Interviewer: The target is a bacterial endonuclease, with this sequence: MSWSVYIILCSDDSLYTGISTDVERRFHQHQTGKGAKYFRSRQPQKIVFLDTGHCHSSAAQLEMQIKKMKRIDKARLISTRNTQVTEEK

The starting binder is a nanobody, numbered sequentially along its chain: QVQLQESGGGLVQPGGSLRLSCAASGLISGLNFMSWYRQAPGKERELVATTQLASGSTQYADSVKGRFTISRDNAKNTVSLQMNSLKPEDTAVYYCNLQSVRNNRLSNYWGQGTQVTVSS

A model of the two together, with the target as the first chain:
């Protein structure tokens, strides 16, 4: 079972980090009040980072590392990922 | 594969308005976020506005709130950026971006960019 680490840009300009095996479903859960408590006071706006192919333990470790980052370091991580062109087959 | 085509850039005087448009072809299912980014010479690319195509939710950079409006036409897979009360600081190349999340994969597609110049 493949785990992904994701970051969501929120309505209050905050960044939420999480892990999931199904990021589409998890984003919908956050949008509809069935997700994390963090979204009781704010709305998820956009997924800005996704790193997939993890086992649960490696996803959890990366999640923890990202949560400890300062905002500027998170922004750099996100910016590096957003400049890549991705093609899927 | 998604293709993006921007239009609507140009030269305007301070206080003027422009409307940018971005049409997407080949859009895939999943979570789709269309955004406008801008990049001025010597600066990093910054997010200006974003919308989720399914929900219509929007978010703006603080520097453009109240002046810029992102809107969508899902029938045509088009987003627009109405830019009012333009300032010289808004001068940049504006890029349309689609982020699509499907099957636990995030894909980024970028347009070619359109120049906006605000100068007296």
């Amino acid at each position: 079972m493949s785990w992904s680490v994701y970051i969501i840009l929120c309505s209050d300009d905050s960044l939420y980090t999480g892990i999931s095996t199904d990021v589409e479903r998890r984003f919908h859960q956050h949008q509809t009040g069935k997700g994390a408590k963090y979204f009781r006071s704010r709305q998820p706006q956009k997924i800005v980072f996704l790193d997939t192919g993890h086992c649960h333990s490696s996803a959890a470790q990366l999640e923890m590392q990202i949560k400890k980052m300062k905002r500027i370091d998170k922004a750099r991580l996100i910016s590096t990922r957003n400049t890549q062109v991705t093609e899927e087959k | 594969q998604v293709q993006l085509q921007e239009s609507g850039g140009g030269l305007v005087q301070p206080g003027g308005s422009l409307r940018l448009s971005c049409a997407a072809s080949g859009l895939i299912s999943g979570l789709n976020f269309m955004s406008w980014y801008r990049q001025a010479p010597g600066k990093e690319r910054e997010l200006v506005a974003t919308t989720q195509l399914a929900s219509g939710s929007t978010q703006y950079a603080d520097s453009v709130k109240g002046r810029f409006t992102i809107s969508r036409d899902n029938a045509k897979n088009t987003v627009s950026l109405q830019m009012n009360s333009l300032k010289p600081e808004d001068t940049a190349v504006y890029y349309c971006n689609l982020q699509s999340v499907r099957n636990n994969r995030l894909s980024n597609y970028w347009g070619q960019g359109t120049q906006v110049t605000v100068s007296s």

Designer: Every structure and binding outcome here is a computed prediction, with nothing measured.

Interviewer: The first candidate changes the binder's Ser57 to Ala in CDR2 and Gln99 to Arg in CDR3. The starting design has no reliable pose, so neither has known contacts. What's the binding outcome?

Designer: A predicted reduction. The model still cannot place the binder with confidence, so contacts offer no explanation. The starting design remains our template, the best design so far.

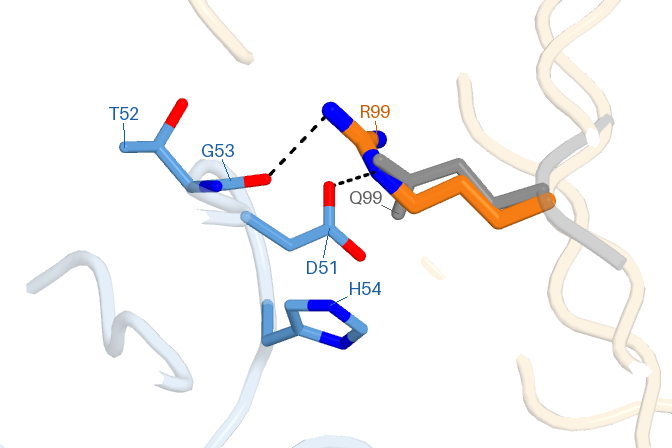
Gln99 to Arg near target Asp51, Thr52 and His54, with the old binder overlaid on the new pose, the old side chain gray, the new orange and target residues blue. These views use one predicted model apiece and draw its polar contacts as dashes; the text follows the consensus of the predictions, so the two can differ.

Interviewer: Do Thr50 to Gln in CDR2 and Gln99 to Thr, again without known starting contacts, make the association less stable?

Designer: No, the predicted association becomes far more stable, and this is the new template. Gln50 hydrogen-bonds to the backbone of target Gln45 and rests against target Lys46. Thr99 packs against that lysine and hydrogen-bonds to it. Either edit could be responsible.

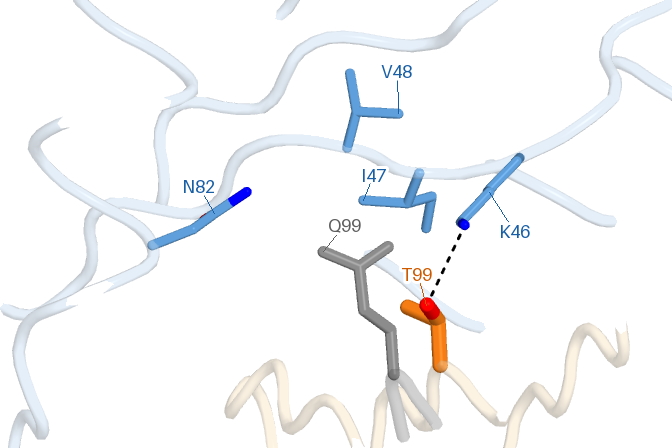
Gln99 to Thr, with target Lys46, Ile47, Val48 and Asn82.

Interviewer: In CDR1, Phe33 lies against target Phe27, Gln45, Lys46 and Ile47. Does Phe33 to Leu improve binding?

Designer: No, a large predicted regression, with no dependable pose. Leucine is hydrophobic too, but probably cannot replace a broad ring that bridges the target's helix and strand.

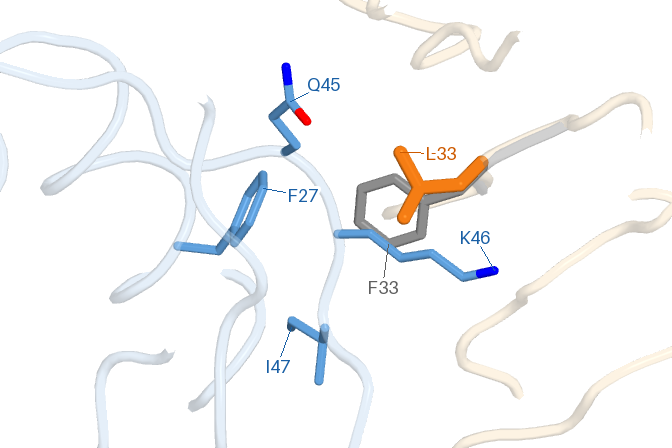
Phe33 to Leu, overlaid on the template's pose, with target Phe27, Gln45, Lys46 and Ile47.

Interviewer: Leu31 in CDR1 packs against target Glu24 and Phe27, while Thr58 in CDR2 grazes target Gln45. Are Leu31 to Gly and Thr58 to Ser likely to strengthen binding?

Designer: No, they are predicted to weaken it greatly, and the pose becomes uncertain. I suspect glycine, which leaves no side chain to cover the helix, but the edits come together.

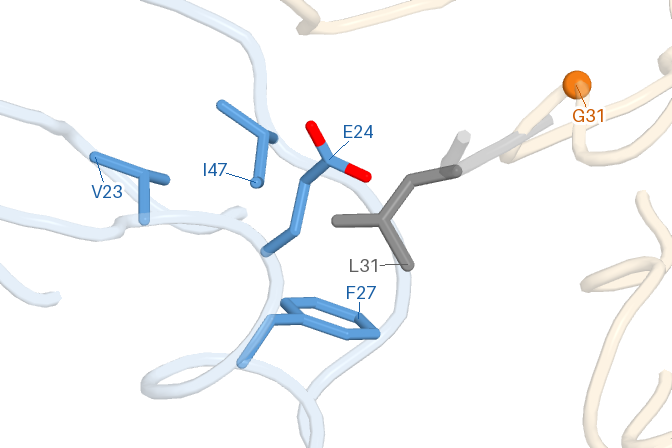
Leu31 to Gly, overlaid on the template's pose, with target Val23, Glu24, Phe27 and Ile47.

Interviewer: Gln50 contacts the target's Gln45 backbone and Lys46. How does Gln50 to Thr, restoring the original residue, fare against the template?

Designer: It fares far better in the prediction and becomes the template. Thr50 only brushes Lys46, so the lost hydrogen bond is dispensable, and perhaps glutamine crowds the site. Gln99 to Thr is now the sole difference from the start, which isolates its benefit. A short hydroxyl side chain seems to suit the target's lysine better than glutamine or arginine, which would bring a like charge.

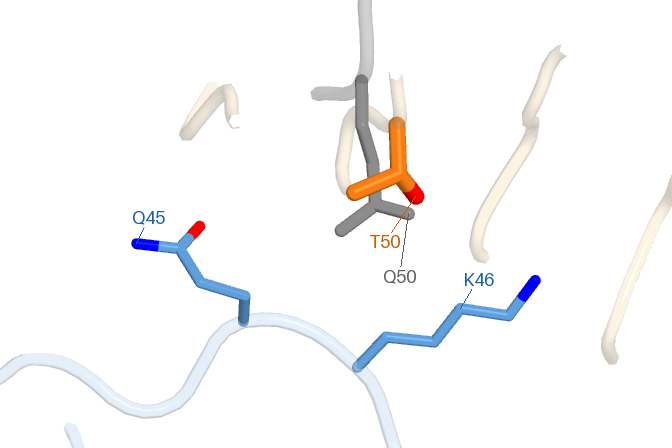
Gln50 to Thr, with target Gln45 and Lys46.

Interviewer: Asn108 in CDR3 hydrogen-bonds to target Asn82. Does Asn108 to His give the target a stronger partner?

Designer: No, a weaker one, according to the model. Histidine keeps the bond, packs against Asn82 and adds a backbone hydrogen bond to target Thr86, while binder Gln1 leaves target Lys89. Those contacts don't explain the decline, though the ring may fit less comfortably than a small amide.

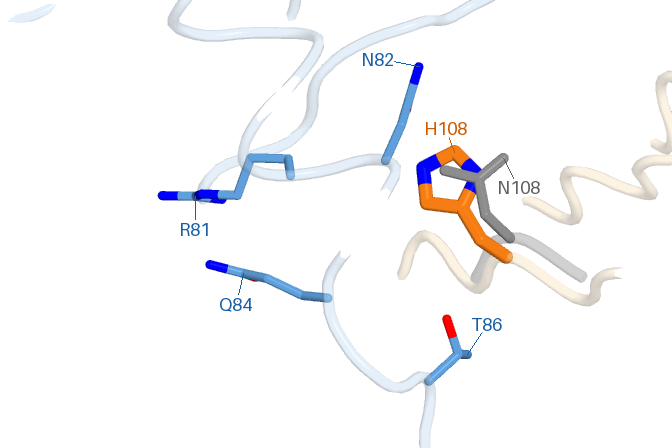
Asn108 to His, with target Arg81, Asn82, Gln84 and Thr86.

Interviewer: Ile28 in CDR1 has no lasting target contact, and Gln52 in CDR2 hydrogen-bonds to target Gln31. What's the outcome of Ile28 to Thr with Gln52 to Asn?

Designer: No meaningful shift in predicted binding, so the template stays. Thr28 makes no steady contact either. The shorter Asn52 loses the bond and only skims target Phe27, Gln31 and Gln45, and the Gln1 contact with Lys89 disappears. Neither interaction appears essential.

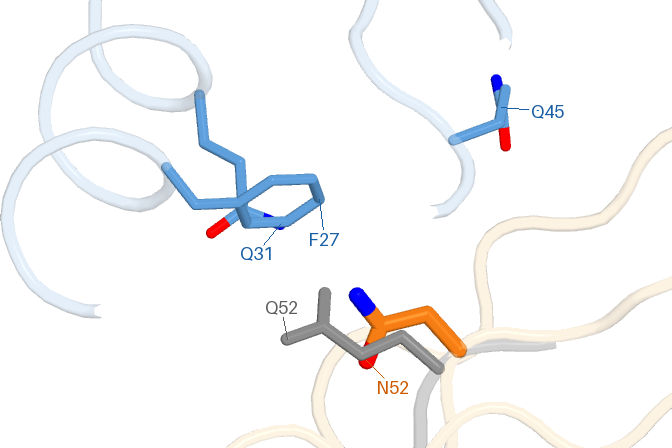
Gln52 to Asn, with target Phe27, Gln31 and Gln45.

Interviewer: Tyr109 in CDR3 doesn't consistently touch the target. Does Tyr109 to Trp make the association less stable?

Designer: No, computed stability is about the same, and we keep the template. Gln1 again loses Lys89, and tryptophan finds no regular partner, so its larger ring presumably adds nothing to the interface.

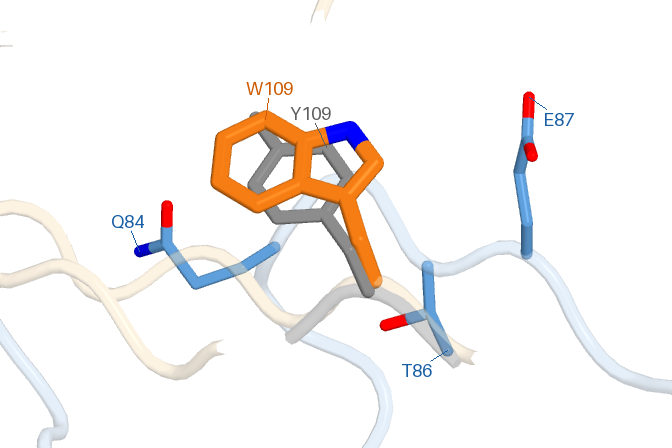
Tyr109 to Trp, with target Gln84, Thr86 and Glu87.

Interviewer: Gln52 bonds to target Gln31, and Asn103 in CDR3 lightly touches target Glu24. Do Gln52 to Val and Asn103 to Lys represent an improvement?

Designer: No, a large predicted regression. Val52 merely grazes Gln31, and Lys103 makes no steady contact, despite the opposite charge on Glu24. Binder Ser35 and Gln59 lose hydrogen bonds to target Lys46 and the Cys10 backbone, and Gln1 leaves Lys89. Binder Leu47 gains packing against target Leu9 and Gln45, and the Leu31 backbone bonds to Glu24. The rearrangement seems costly, but I can't assign it to one edit.

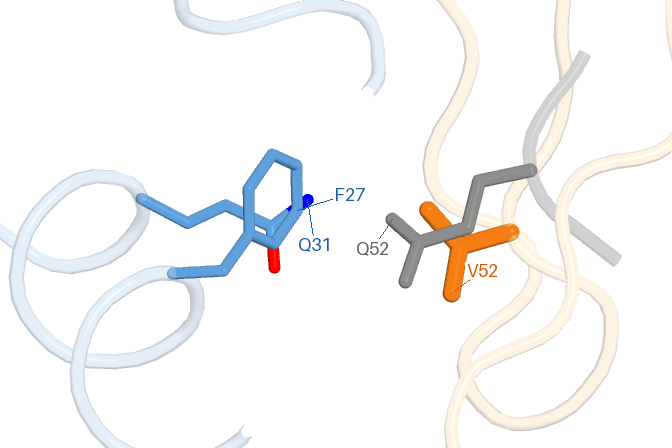
Gln52 to Val, with target Phe27 and Gln31.

Interviewer: Leu31 covers target Glu24 and Phe27, and Thr58 just reaches target Gln45. Is Leu31 to Asn with Thr58 to Ser likely to strengthen binding?

Designer: No, the model expects much weaker binding. Asn31 only brushes target Glu24, Phe27 and Ile47, Ser58 has no stable contact, and Gln1 loses Lys89. Asparagine is close to leucine in size, but polar, and probably covers Phe27 poorly. Ser58 accompanies both edits at 31 so far, so it may share the blame.

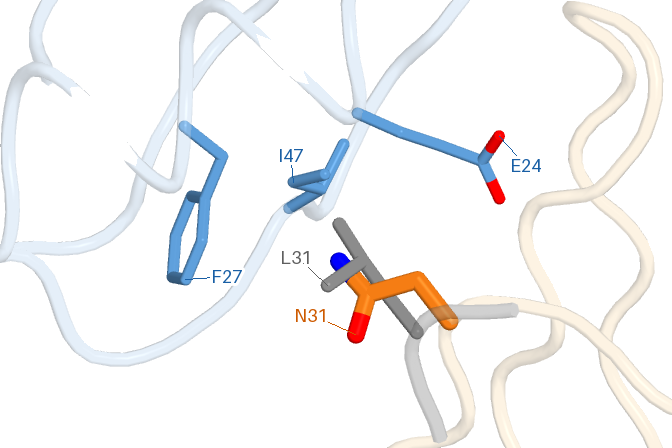
Leu31 to Asn, with target Glu24, Phe27 and Ile47.

Interviewer: How does Leu31 to Asn fare with Gln52 to Leu instead? The old residues contact the target's helix, at Glu24 and Phe27 and at Gln31 respectively.

Designer: Far worse than the template in the prediction, with no trustworthy pose. Thr58 is intact here, which strengthens the case that Leu31 matters. Still, replacing a polar residue beside Gln31 could also hurt.

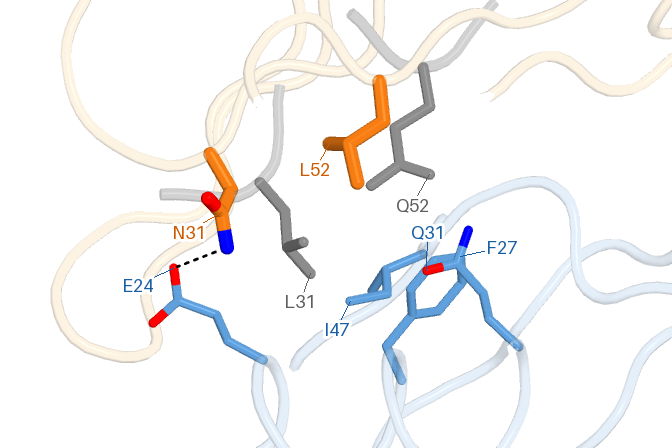
Leu31 to Asn and Gln52 to Leu, with target Glu24, Phe27, Gln31 and Ile47.

Interviewer: Neither Ser100 nor Ser107 in CDR3 has a steady target contact. Do Ser100 to Asn and Ser107 to Thr make a stronger partner?

Designer: Yes, a stronger predicted partner, and both edits enter the template. Neither new residue holds a target contact, and Gln1 loses Lys89, so contacts don't account for the gain. One or both might help shape the loop.

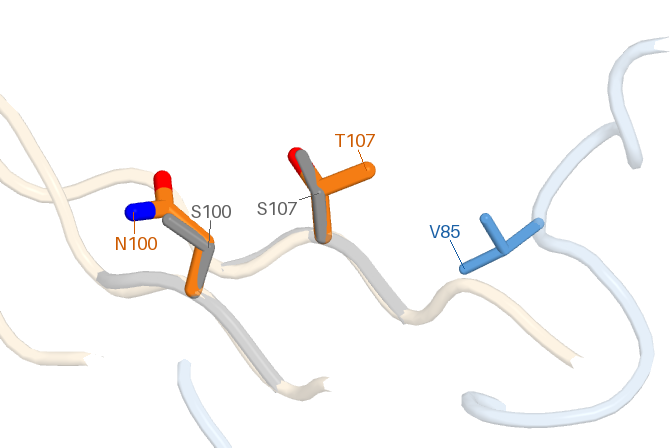
Ser100 to Asn and Ser107 to Thr, with target Val85.

Interviewer: What's the binding outcome of Leu31 to Tyr alone, where leucine sits against target Glu24 and Phe27?

Designer: A large predicted reduction. Tyrosine packs against the same two residues, but the pose shifts, and binder Gln59 loses its packing against target Ser11 and its bond to that residue's backbone. The ring is probably too bulky. Alongside the glycine and asparagine candidates, this suggests a need for a medium-sized hydrophobic side chain.

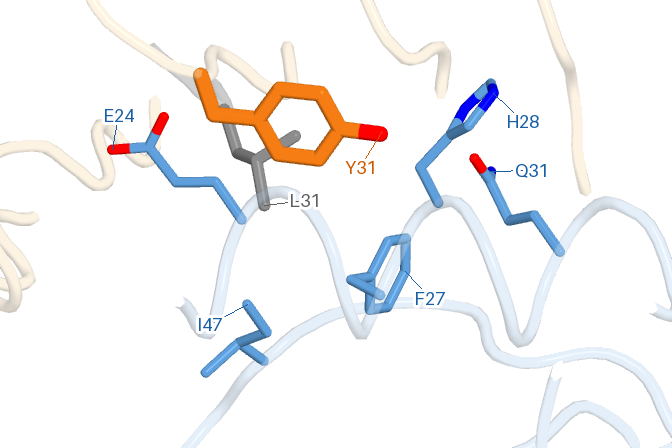
Leu31 to Tyr, with target Glu24, Phe27, His28, Gln31 and Ile47.

Interviewer: In this template, Phe33 still contacts target Phe27, Gln45, Lys46 and Ile47. Does Phe33 to Leu make the association less stable here?

Designer: Yes, it is predicted to be far less stable, and again no convincing pose emerges. The intervening edits apparently do nothing to relieve the dependence on that ring.

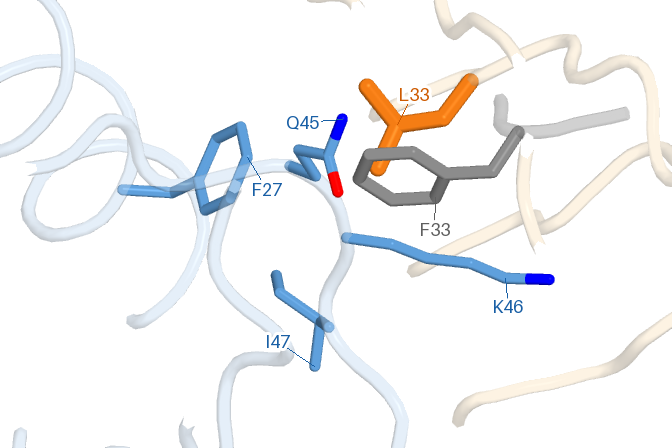
Phe33 to Leu, overlaid on the template's pose, with target Phe27, Gln45, Lys46 and Ile47.

Interviewer: Does Asn108 to Gly, at the position bonded to target Asn82, improve binding?

Designer: No, a large computed regression. Glycine has no steady contact. Binder Ser57 also loses its hydrogen bond to target Gln45, and Gln59 trades its Ser11 contacts for packing against target Leu9. Asparagine may anchor CDR3, while glycine removes the bond and loosens the backbone. Since histidine keeps the bond and still does worse, fit probably counts too.

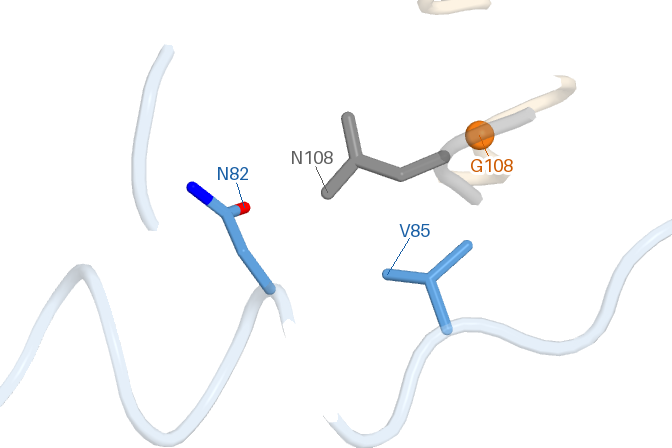
Asn108 to Gly, with target Asn82 and Val85.

Interviewer: Phe33 spans target Phe27 and Gln45 through Ile47, while Arg105 in CDR3 grazes target Leu50. Are Phe33 to Met and Arg105 to Lys likely to strengthen binding?

Designer: No, they are predicted to weaken it greatly. Met33 retains only Lys46 and Ile47, and Gln59 loses its bond to the Ser11 backbone. Lys105 packs against target Glu88 and forms a salt bridge with it, and Gln52 settles against Phe27, but these gains don't compensate. Given the leucine results, the missing ring is the likelier cause, although this candidate doesn't isolate it.

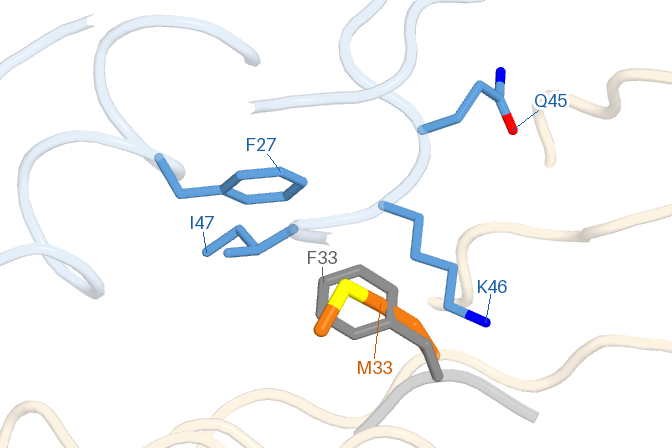
Phe33 to Met, with target Phe27, Gln45, Lys46 and Ile47.

Interviewer: In CDR3, Val101 packs against target Ile47, and the Asn103 backbone hydrogen-bonds to target Glu24. How do Val101 to Trp and Asn103 to His fare?

Designer: Far worse in the model, which cannot settle on a pose. Tryptophan may be too large for valine's space, or histidine may disturb the loop beside Glu24. The pair leaves that open.

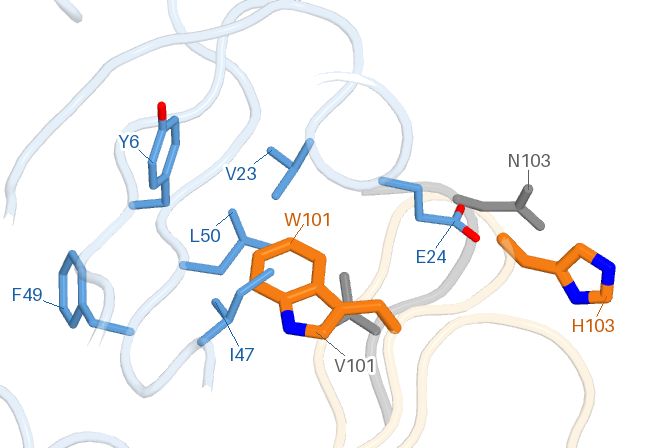
Val101 to Trp and Asn103 to His, overlaid on the template's pose, with target Val23, Glu24, Ile47, Phe49 and Leu50.

Interviewer: Which design is best overall?

Designer: The template carrying Gln99 to Thr, Ser100 to Asn and Ser107 to Thr. It has a confidently modelled interface and far better predicted binding than the start. Its sequence is: QVQLQESGGGLVQPGGSLRLSCAASGLISGLNFMSWYRQAPGKERELVATTQLASGSTQYADSVKGRFTISRDNAKNTVSLQMNSLKPEDTAVYYCNLTNVRNNRLTNYWGQGTQVTVSS

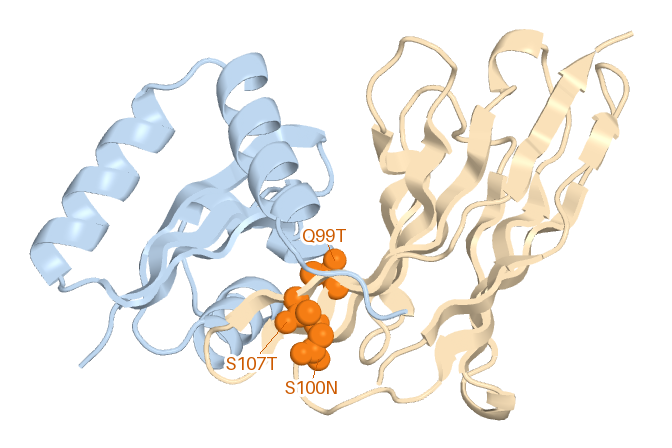
The final complex, with the target pale blue, the binder pale orange and side chains that differ from the start as orange spheres.

Interviewer: What does this target want from a binder?

Designer: The predictions favor polar partners around target Lys46. Binder Thr99 is the best supported, and Ser35, Asn97 and framework Tyr37 also hydrogen-bond to that lysine. Nearby, threonine suits position 50 better than glutamine.

They also favor closely fitted hydrophobic side chains: an aromatic Phe33 across target Phe27 and the strand, a medium-sized Leu31 against the helix, and compact Val101 on target Ile47. Binder Leu106 covers target Ile47, Phe49 and Leu50, though no candidate changes it.

At the edges, they favor the small amide of Asn108 facing target Asn82, with Asn100 and Thr107 kept as a pair. Binder Ser57 bonds to target Gln45, Gln59 to the target's backbone at Cys10 and Ser11, and Asn104 to its backbone at Thr21 and Val23. Position 52 appears to accept either amide.

The models argue against removing the ring at 33, putting tiny, polar or bulky residues at 31, and using glycine or histidine at 108. Less certainly, they disfavor hydrophobic residues at 52, larger ones at 101 and 103, and arginine at 99. An added hydrogen bond or salt bridge is no guarantee of better predicted binding.